# Substitutions in an antibody Fv designed against LpxO

The target is LpxO, an Fe(2+)/alpha-ketoglutarate-dependent dioxygenase from Gammaproteobacteria; the sequence used may represent a single domain. The site combines largely hydrophobic strand residues with polar and acidic residues in and near the adjoining loops.

Target sequence: MFATLPDGSRLPRHRDPYAGSLRFHLGLATPNDDRCFIEVDGQRYSWRDGEGVLFDETYIHYAENTSGENRLILFCDIERPMRYRWAQKS

Starting Fv: VH: QVQLVESGGGLVKPGGSLRLSCVSSGFSISYQYMSWVRQAPGGGLEWVANILGPGGLDYYVDSVKGRFTSSRDNTKNSLFLQLNSLRAEDTGIYYCTRVSGGTMNWGQGTLVTVSS VL: DVVLTQSPLSLPVILGQPASISCRSSQSVVFGNEFTYLNWFQQRPGQSPRRLIYKASKRDSGVPERFSGSGSGTDFTLEISRVEAEDVGIYYCMQSILFRYTFGQGTKVEIK

Predicted starting complex, target first:
Amino acid sequence: MFATLPDGSRLPRHRDPYAGSLRFHLGLATPNDDRCFIEVDGQRYSWRDGEGVLFDETYIHYAENTSGENRLILFCDIERPMRYRWAQKS
Amino acid sequence: QVQLVESGGGLVKPGGSLRLSCVSSGFSISYQYMSWVRQAPGGGLEWVANILGPGGLDYYVDSVKGRFTSSRDNTKNSLFLQLNSLRAEDTGIYYCTRVSGGTMNWGQGTLVTVSS
Amino acid sequence: DVVLTQSPLSLPVILGQPASISCRSSQSVVFGNEFTYLNWFQQRPGQSPRRLIYKASKRDSGVPERFSGSGSGTDFTLEISRVEAEDVGIYYCMQSILFRYTFGQGTKVEIK
Repeated sequence: MFATLPDGSRLPRHRDPYAGSLRFHLGLATPNDDRCFIEVDGQRYSWRDGEGVLFDETYIHYAENTSGENRLILFCDIERPMRYRWAQKS
Repeated sequence: QVQLVESGGGLVKPGGSLRLSCVSSGFSISYQYMSWVRQAPGGGLEWVANILGPGGLDYYVDSVKGRFTSSRDNTKNSLFLQLNSLRAEDTGIYYCTRVSGGTMNWGQGTLVTVSS
Repeated sequence: DVVLTQSPLSLPVILGQPASISCRSSQSVVFGNEFTYLNWFQQRPGQSPRRLIYKASKRDSGVPERFSGSGSGTDFTLEISRVEAEDVGIYYCMQSILFRYTFGQGTKVEIK
């Protein structure tokens, strides 16, 4: 899925209750600028073109973009590695 | 310093197989958007595969779908491209590439020759 | 798919003079009316390609300011403000919209 974070946007502090997956972001067209970022559990990441990040949305997170440019990412949810998923491949 | 080093090219007959390697240094390949690009003997460039990250988010040019498969080994910081059922038109120099922000890196390339 | 047509295919140039290469796309390379996926690459003799321009007009890291890109929609231009000897090589435009990437035919730049 594609998501745009416009210049001047802020996503408020939030957490997602679903613990079955992790969130993957891939920078497609980003400002490449530290003023456009996500913070997850106190750790900040600023998107860069061609860089992926995997994070856990069940922690408190928020995002801001004050860079002057819009940000485009590809995102998807990746199922958490589970022991019995491994065991099911008999 | 960022480096990409391809290897594994060679001379094979049509229908043969090769496994190309791209050993990376100066960055972690984990979750990096990486690509394979090939250059035909006449100079034309073709984007062969886009390797977007974990979870099988790989894209291939139609002419190689089902024949070429990419994989990663994060412990060796290496990207691989398995080339199966090779054809004469697959002949070329194969480069791995990486984009990070406003920078794009290329390896030196590895030559694949498919000939009887 | 998106076809890129470069013009000219062969470009003799004079050192110290400007040079210009055109790239025309069969379809818009703008995603969501905002994100332009047009790139320019240079390949010097005997070297790997390198990216010069991305997003139509942004220079890659370490690319000299004499290279500039412009254009929108389907018509794009690469300009070299003052040609230097090391600018000899083949130049390609490339579109990268939606992961189905295509290159132009290339423009061979040679010193007269």

Numbering is sequential along each chain, and antibody residues are labelled heavy or light. All structures here are computed, and every effect on binding is a prediction, not a measurement. Each variant is compared with the parent sequence, the best design up to that point.

## 1. Light Tyr54His

Light Tyr54His leaves the modelled interaction essentially unchanged. This framework position only grazes target Asn32 and Asp49 with either ring, which suggests that little depends on it. Elsewhere, heavy Gln32 gains contact with target Glu51, and heavy Leu57 loses target Phe24. The parent sequence is kept.

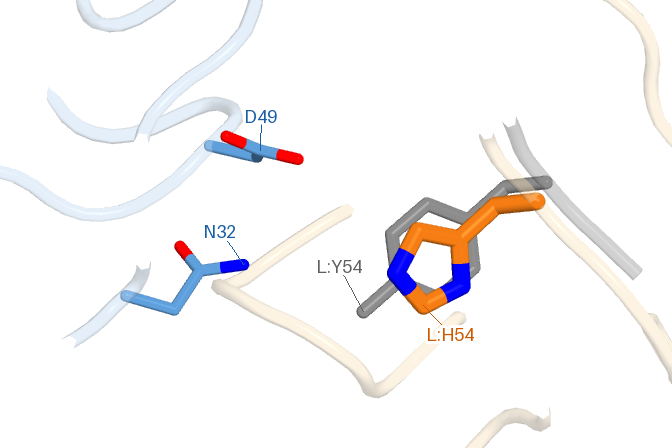
Light Tyr54His near target Asn32 and Asp49, with the old side chain gray, the new one orange and target residues blue. These views use one predicted model apiece and draw its polar contacts as dashes; the text follows the consensus of the predictions, so the two can differ.

## 2. Heavy Leu52Ile

With heavy Leu52Ile, the modelled interaction stays about the same. The CDR-H2 leucine rests against target Leu26, whereas isoleucine, equal in size but branched nearer the backbone, only brushes Leu26 and Leu74. The looser contact has no evident cost, but the substitution is not adopted.

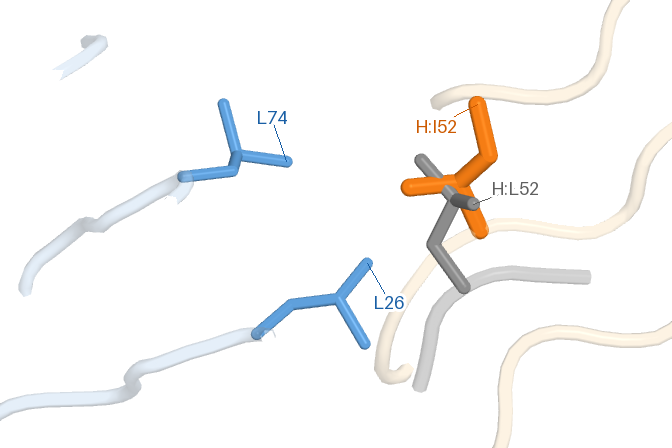
Heavy Leu52Ile beside target Leu26 and Leu74.

## 3. Light Leu98Met

Light Leu98Met makes the modelled interaction much weaker. Leucine in CDR-L3 lies against target Phe2, and with methionine the complex cannot be placed reliably. Both are hydrophobic, so leucine's compact, branched shape may be what matters. Leucine stays.

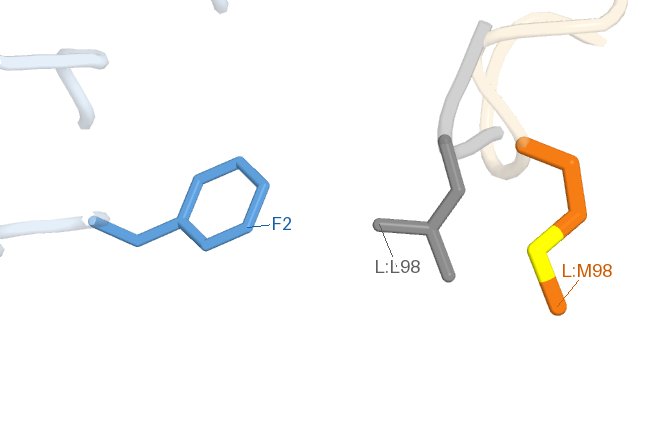
Light Leu98Met near target Phe2, with the variant overlaid on the parent's pose.

## 4. Light Lys58Gly

The modelled interaction weakens sharply with light Lys58Gly. The CDR-L2 lysine forms a salt bridge with target Glu69, and the variant has no dependable binding geometry. Glycine removes the positive charge and frees the backbone, and either could contribute. Lysine is retained.

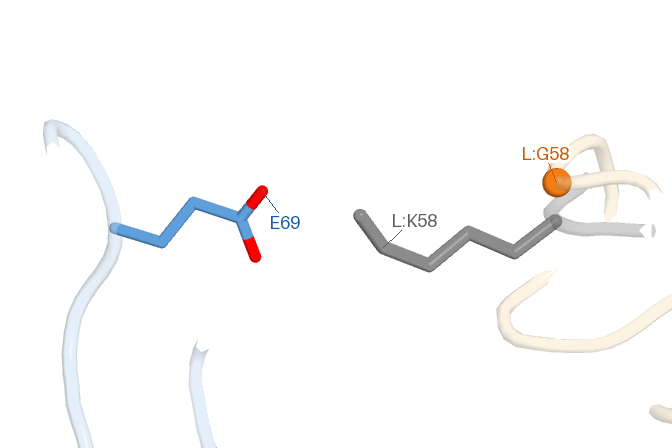
Light Lys58Gly near target Glu69, superposed on the parent's pose.

## 5. Heavy Gly101Ser + light Phe35Leu

Heavy Gly101Ser + light Phe35Leu gives a far weaker modelled interaction. In the parent sequence, heavy Gly101 in CDR-H3 makes a backbone-to-backbone hydrogen bond with target Asp49, while light Phe35 in CDR-L1 nestles among target Thr4, Ala29, Asn70, Arg71 and Leu72. The variant's placement is uncertain. Serine might strain the loop, or leucine might underfill the ring's space; the effects cannot be separated. Both substitutions are dropped.

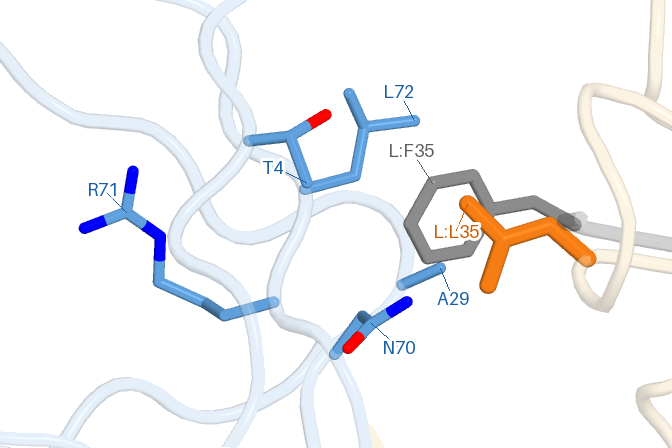
Light Phe35Leu among target Thr4, Ala29, Asn70, Arg71 and Leu72, overlaid on the parent's pose.

## 6. Light Phe31His + Lys55Arg

Light Phe31His + Lys55Arg greatly weakens the modelled interaction. Light Phe31 in CDR-L1 covers target Phe2 and Leu72. Light Lys55 in CDR-L2 lies along target Ala29, hydrogen-bonds to the Thr30 backbone and pairs with Asp49. No trustworthy arrangement emerges for the variant. Histidine may be too polar for its hydrophobic neighbours, or arginine too bulky despite keeping the charge. Neither is carried forward.

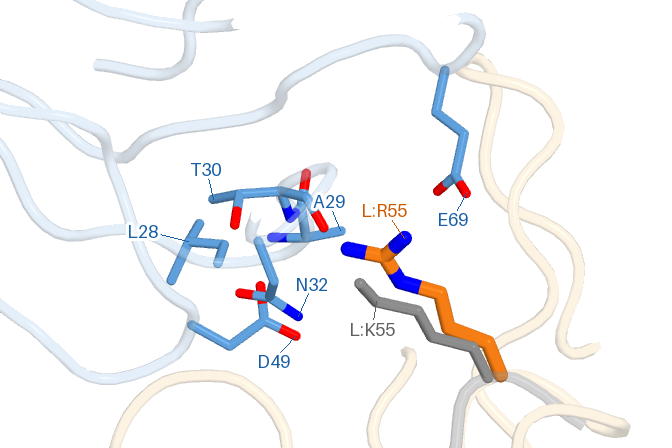
Light Lys55Arg with target Leu28, Ala29, Thr30, Asn32, Asp49 and Glu69, shown on the parent's pose.

## 7. Heavy Gly53Glu + light Glu34Arg

For heavy Gly53Glu + light Glu34Arg, the modelled interaction is much weaker. Heavy Gly53 in CDR-H2 originally skims target Phe24, and light Glu34 in CDR-L1 hydrogen-bonds to target Asn70. How the variant would sit is unresolved. A charge beside the hydrophobic ring could be unfavourable, as could replacing a hydrogen-bond acceptor with arginine, a donor. The parent sequence stands.

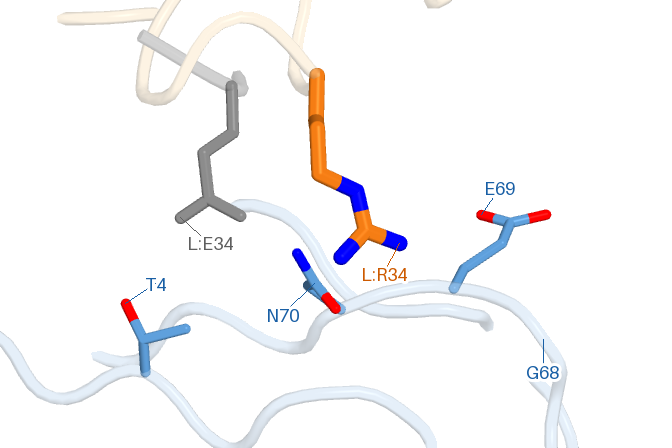
Light Glu34Arg near target Thr4, Gly68, Glu69 and Asn70, superposed on the parent's pose.

## 8. Light Leu98Trp

Light Leu98Trp weakens the modelled interaction. Leucine's contact with target Phe2 gives way to an uncertain placement of the complex. Taken with the methionine result, this suggests a preference for leucine's shape over greater length or bulk. Leucine is kept.

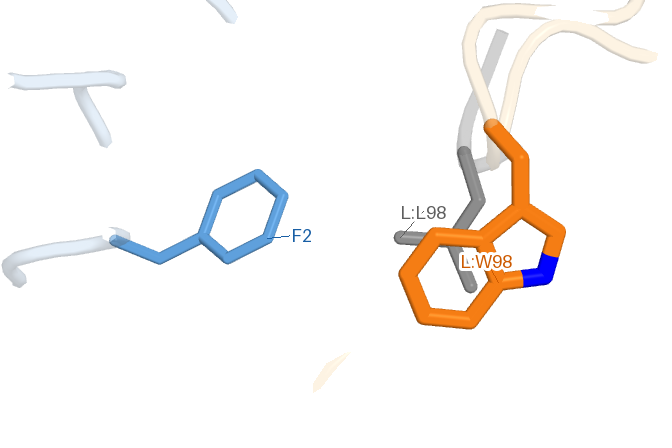
Light Leu98Trp beside target Phe2.

## 9. Heavy Leu52Phe + light Tyr37Val

The modelled interaction gets stronger with heavy Leu52Phe + light Tyr37Val. Heavy Phe52 keeps leucine's contact with target Leu26. In CDR-L1, light Val37 gives up the tyrosine's contacts with target Ala29 and Leu72, and heavy Leu57 also loses target Phe24. These contacts do not explain the gain. A larger hydrophobic surface at heavy 52 may help, but neither substitution is tested alone. Both enter the parent sequence.

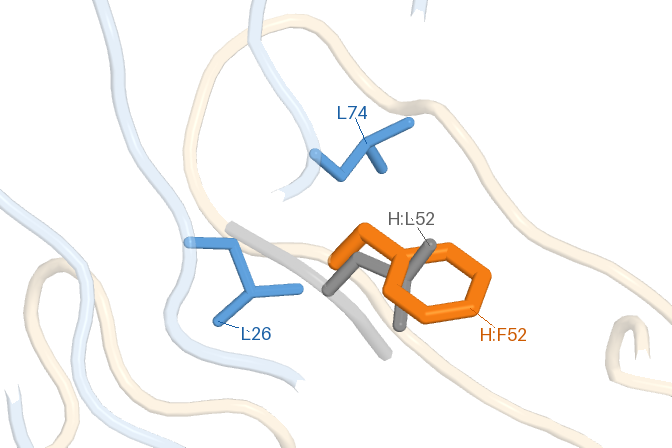
Heavy Leu52Phe beside target Leu26 and Leu74.

## 10. Light Val37Phe

Light Val37Phe strengthens the modelled interaction. Valine has no persistent contact with the target, whereas phenylalanine reaches target Ala29 and Leu72, as the original tyrosine did. An aromatic ring probably supplies the reach this nonpolar patch needs, and the contacts form without a hydroxyl. The substitution is carried forward.

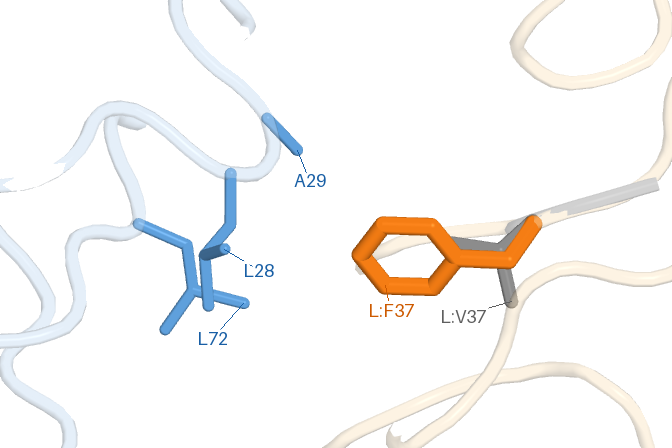
Light Val37Phe facing target Leu28, Ala29 and Leu72.

## 11. Heavy Pro54Asn

Heavy Pro54Asn has no appreciable effect on the modelled interaction. The CDR-H2 proline touches target Phe24 and Ile78; asparagine keeps Phe24 and trades Ile78 for Cys76. Heavy Leu57 and light Phe99 also gain contact with target Leu74. The changes may offset one another, and proline remains.

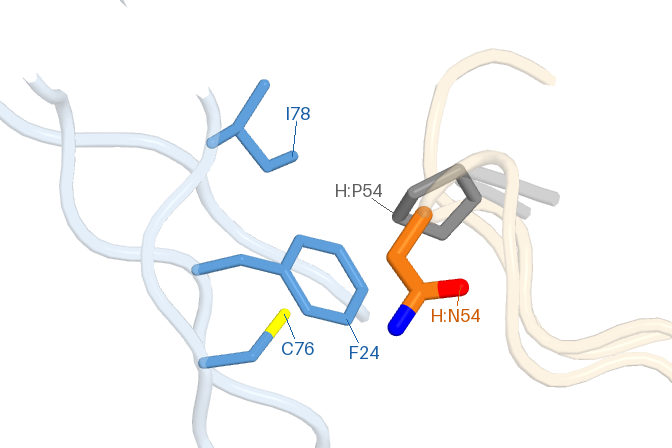
Heavy Pro54Asn near target Phe24, Cys76 and Ile78.

## 12. Heavy Tyr33Phe + Gly102Asn

Heavy Tyr33Phe + Gly102Asn yields a stronger modelled interaction. In CDR-H1, heavy Phe33 keeps the tyrosine's contact with target Leu26 but loses its packing and backbone hydrogen bond with Gly50. Heavy 102 in CDR-H3 only grazes target Asn32, before and after.

Nearby, heavy Tyr31 gains target Ile78 and gives up its packing and backbone bond with target Gly52, whose backbone now bonds to heavy Gln32. Light Phe37 additionally reaches target Leu28. Closer hydrophobic packing may underlie the gain, but neither substitution can be credited alone. Both join the parent sequence.

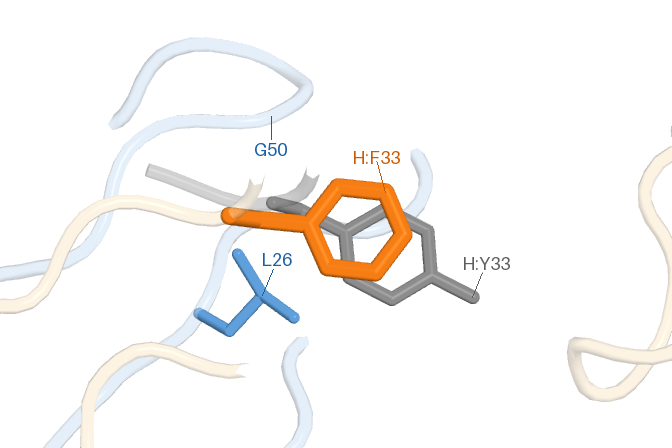
Heavy Tyr33Phe beside target Leu26 and Gly50.

## 13. Light Lys58Ser + Leu98Phe

With light Lys58Ser + Leu98Phe, the modelled interaction becomes far weaker. The salt bridge to target Glu69 and the contact with target Phe2 both disappear, and neither new residue engages the target consistently. Heavy Tyr31 returns from target Ile78 to Gly52, while heavy Gln32 switches its bond to the target Gly50 backbone. Either substitution could be responsible, since earlier replacements at each position were also unfavourable. Both are discarded.

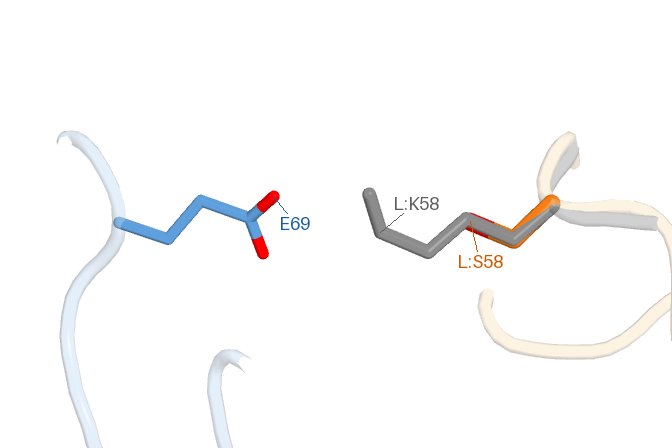
Light Lys58Ser near target Glu69.

## 14. Heavy Ser30Leu + light Glu34Gln

The modelled interaction holds roughly level with heavy Ser30Leu + light Glu34Gln. Heavy 30 in CDR-H1 loses its backbone hydrogen bond to target Ser90. Light Gln34 keeps the hydrogen bond to target Asn70, though not the packing, suggesting that a negative charge is dispensable here.

Heavy Tyr31 and Phe33 recover backbone bonds with target Gly52 and Gly50, respectively. Heavy Gln32 loses its bond to Gly52, and heavy Tyr31 and Pro54 lose target Ile78. The parent sequence is retained.

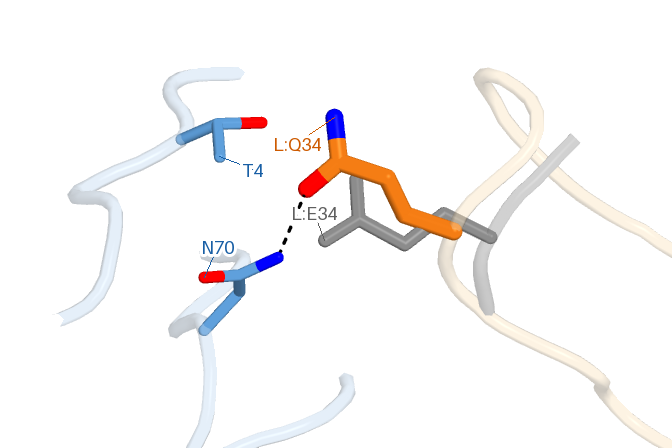
Light Glu34Gln beside target Thr4 and Asn70.

## 15. Heavy Pro54Asn + light Tyr54His

Heavy Pro54Asn + light Tyr54His leaves the modelled interaction much as it was. Heavy Asn54 again keeps target Phe24 and exchanges Ile78 for Cys76, while light 54 stays marginal to target Asn32 and Asp49. Heavy Asn102 now touches and hydrogen-bonds to target Asn32, without evident benefit. Neither substitution is adopted.

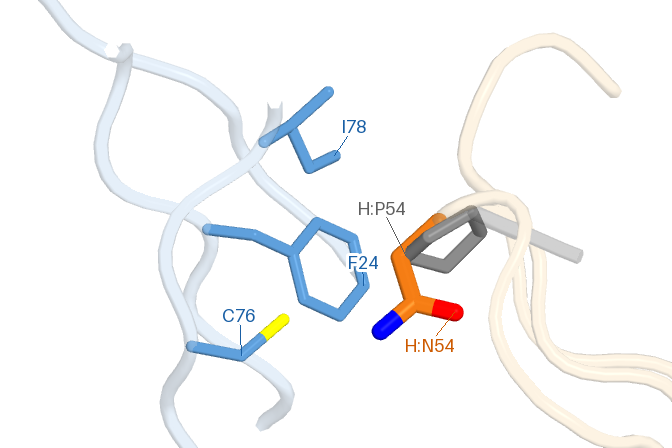
Heavy Pro54Asn with target Phe24, Cys76 and Ile78.

## Final design and preferences of the site

The best design is variant 12, which differs from the start by heavy Tyr33Phe + Leu52Phe + Gly102Asn and light Tyr37Phe. Its modelled interaction is much stronger than the starting design's, and its interface is predicted with confidence.

Final Fv: VH: QVQLVESGGGLVKPGGSLRLSCVSSGFSISYQFMSWVRQAPGGGLEWVANIFGPGGLDYYVDSVKGRFTSSRDNTKNSLFLQLNSLRAEDTGIYYCTRVSGNTMNWGQGTLVTVSS VL: DVVLTQSPLSLPVILGQPASISCRSSQSVVFGNEFTFLNWFQQRPGQSPRRLIYKASKRDSGVPERFSGSGSGTDFTLEISRVEAEDVGIYYCMQSILFRYTFGQGTKVEIK

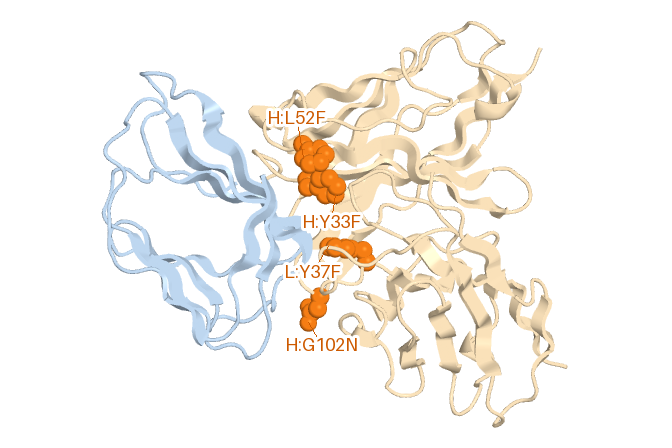
The final complex, with the target pale blue, the Fv pale orange and side chains that differ from the start as orange spheres.

The predictions favor aromatic cover over the target's hydrophobic strands. Phenylalanines at heavy 33 and 52 meet target Leu26, with heavy Tyr31 against Leu54 and Ile78. Phenylalanines at light 31, 35 and 37 surround target Leu72, and light Phe99 meets Leu28 and Leu74. Among these, only light Phe37 has a benefit shown by a single substitution. Against target Phe2, leucine is preferred at light 98.

At the polar margin, the favored design keeps light Lys55 and Lys58 opposite target Asp49 and Glu69, and a hydrogen-bond acceptor at light 34 for Asn70. In CDR-H3, heavy Ser100 bonds to target Glu51 and heavy Gly101 to the Asp49 backbone. Position 54 of each chain tolerates the replacement tried.

The predictions argue against removing the lysine at light 58 or placing longer or bulkier residues at light 98. Heavy Gly53Glu and Gly101Ser, and light Phe31His, Glu34Arg, Phe35Leu and Lys55Arg, also warrant caution, although each is disfavoured only as part of a pair.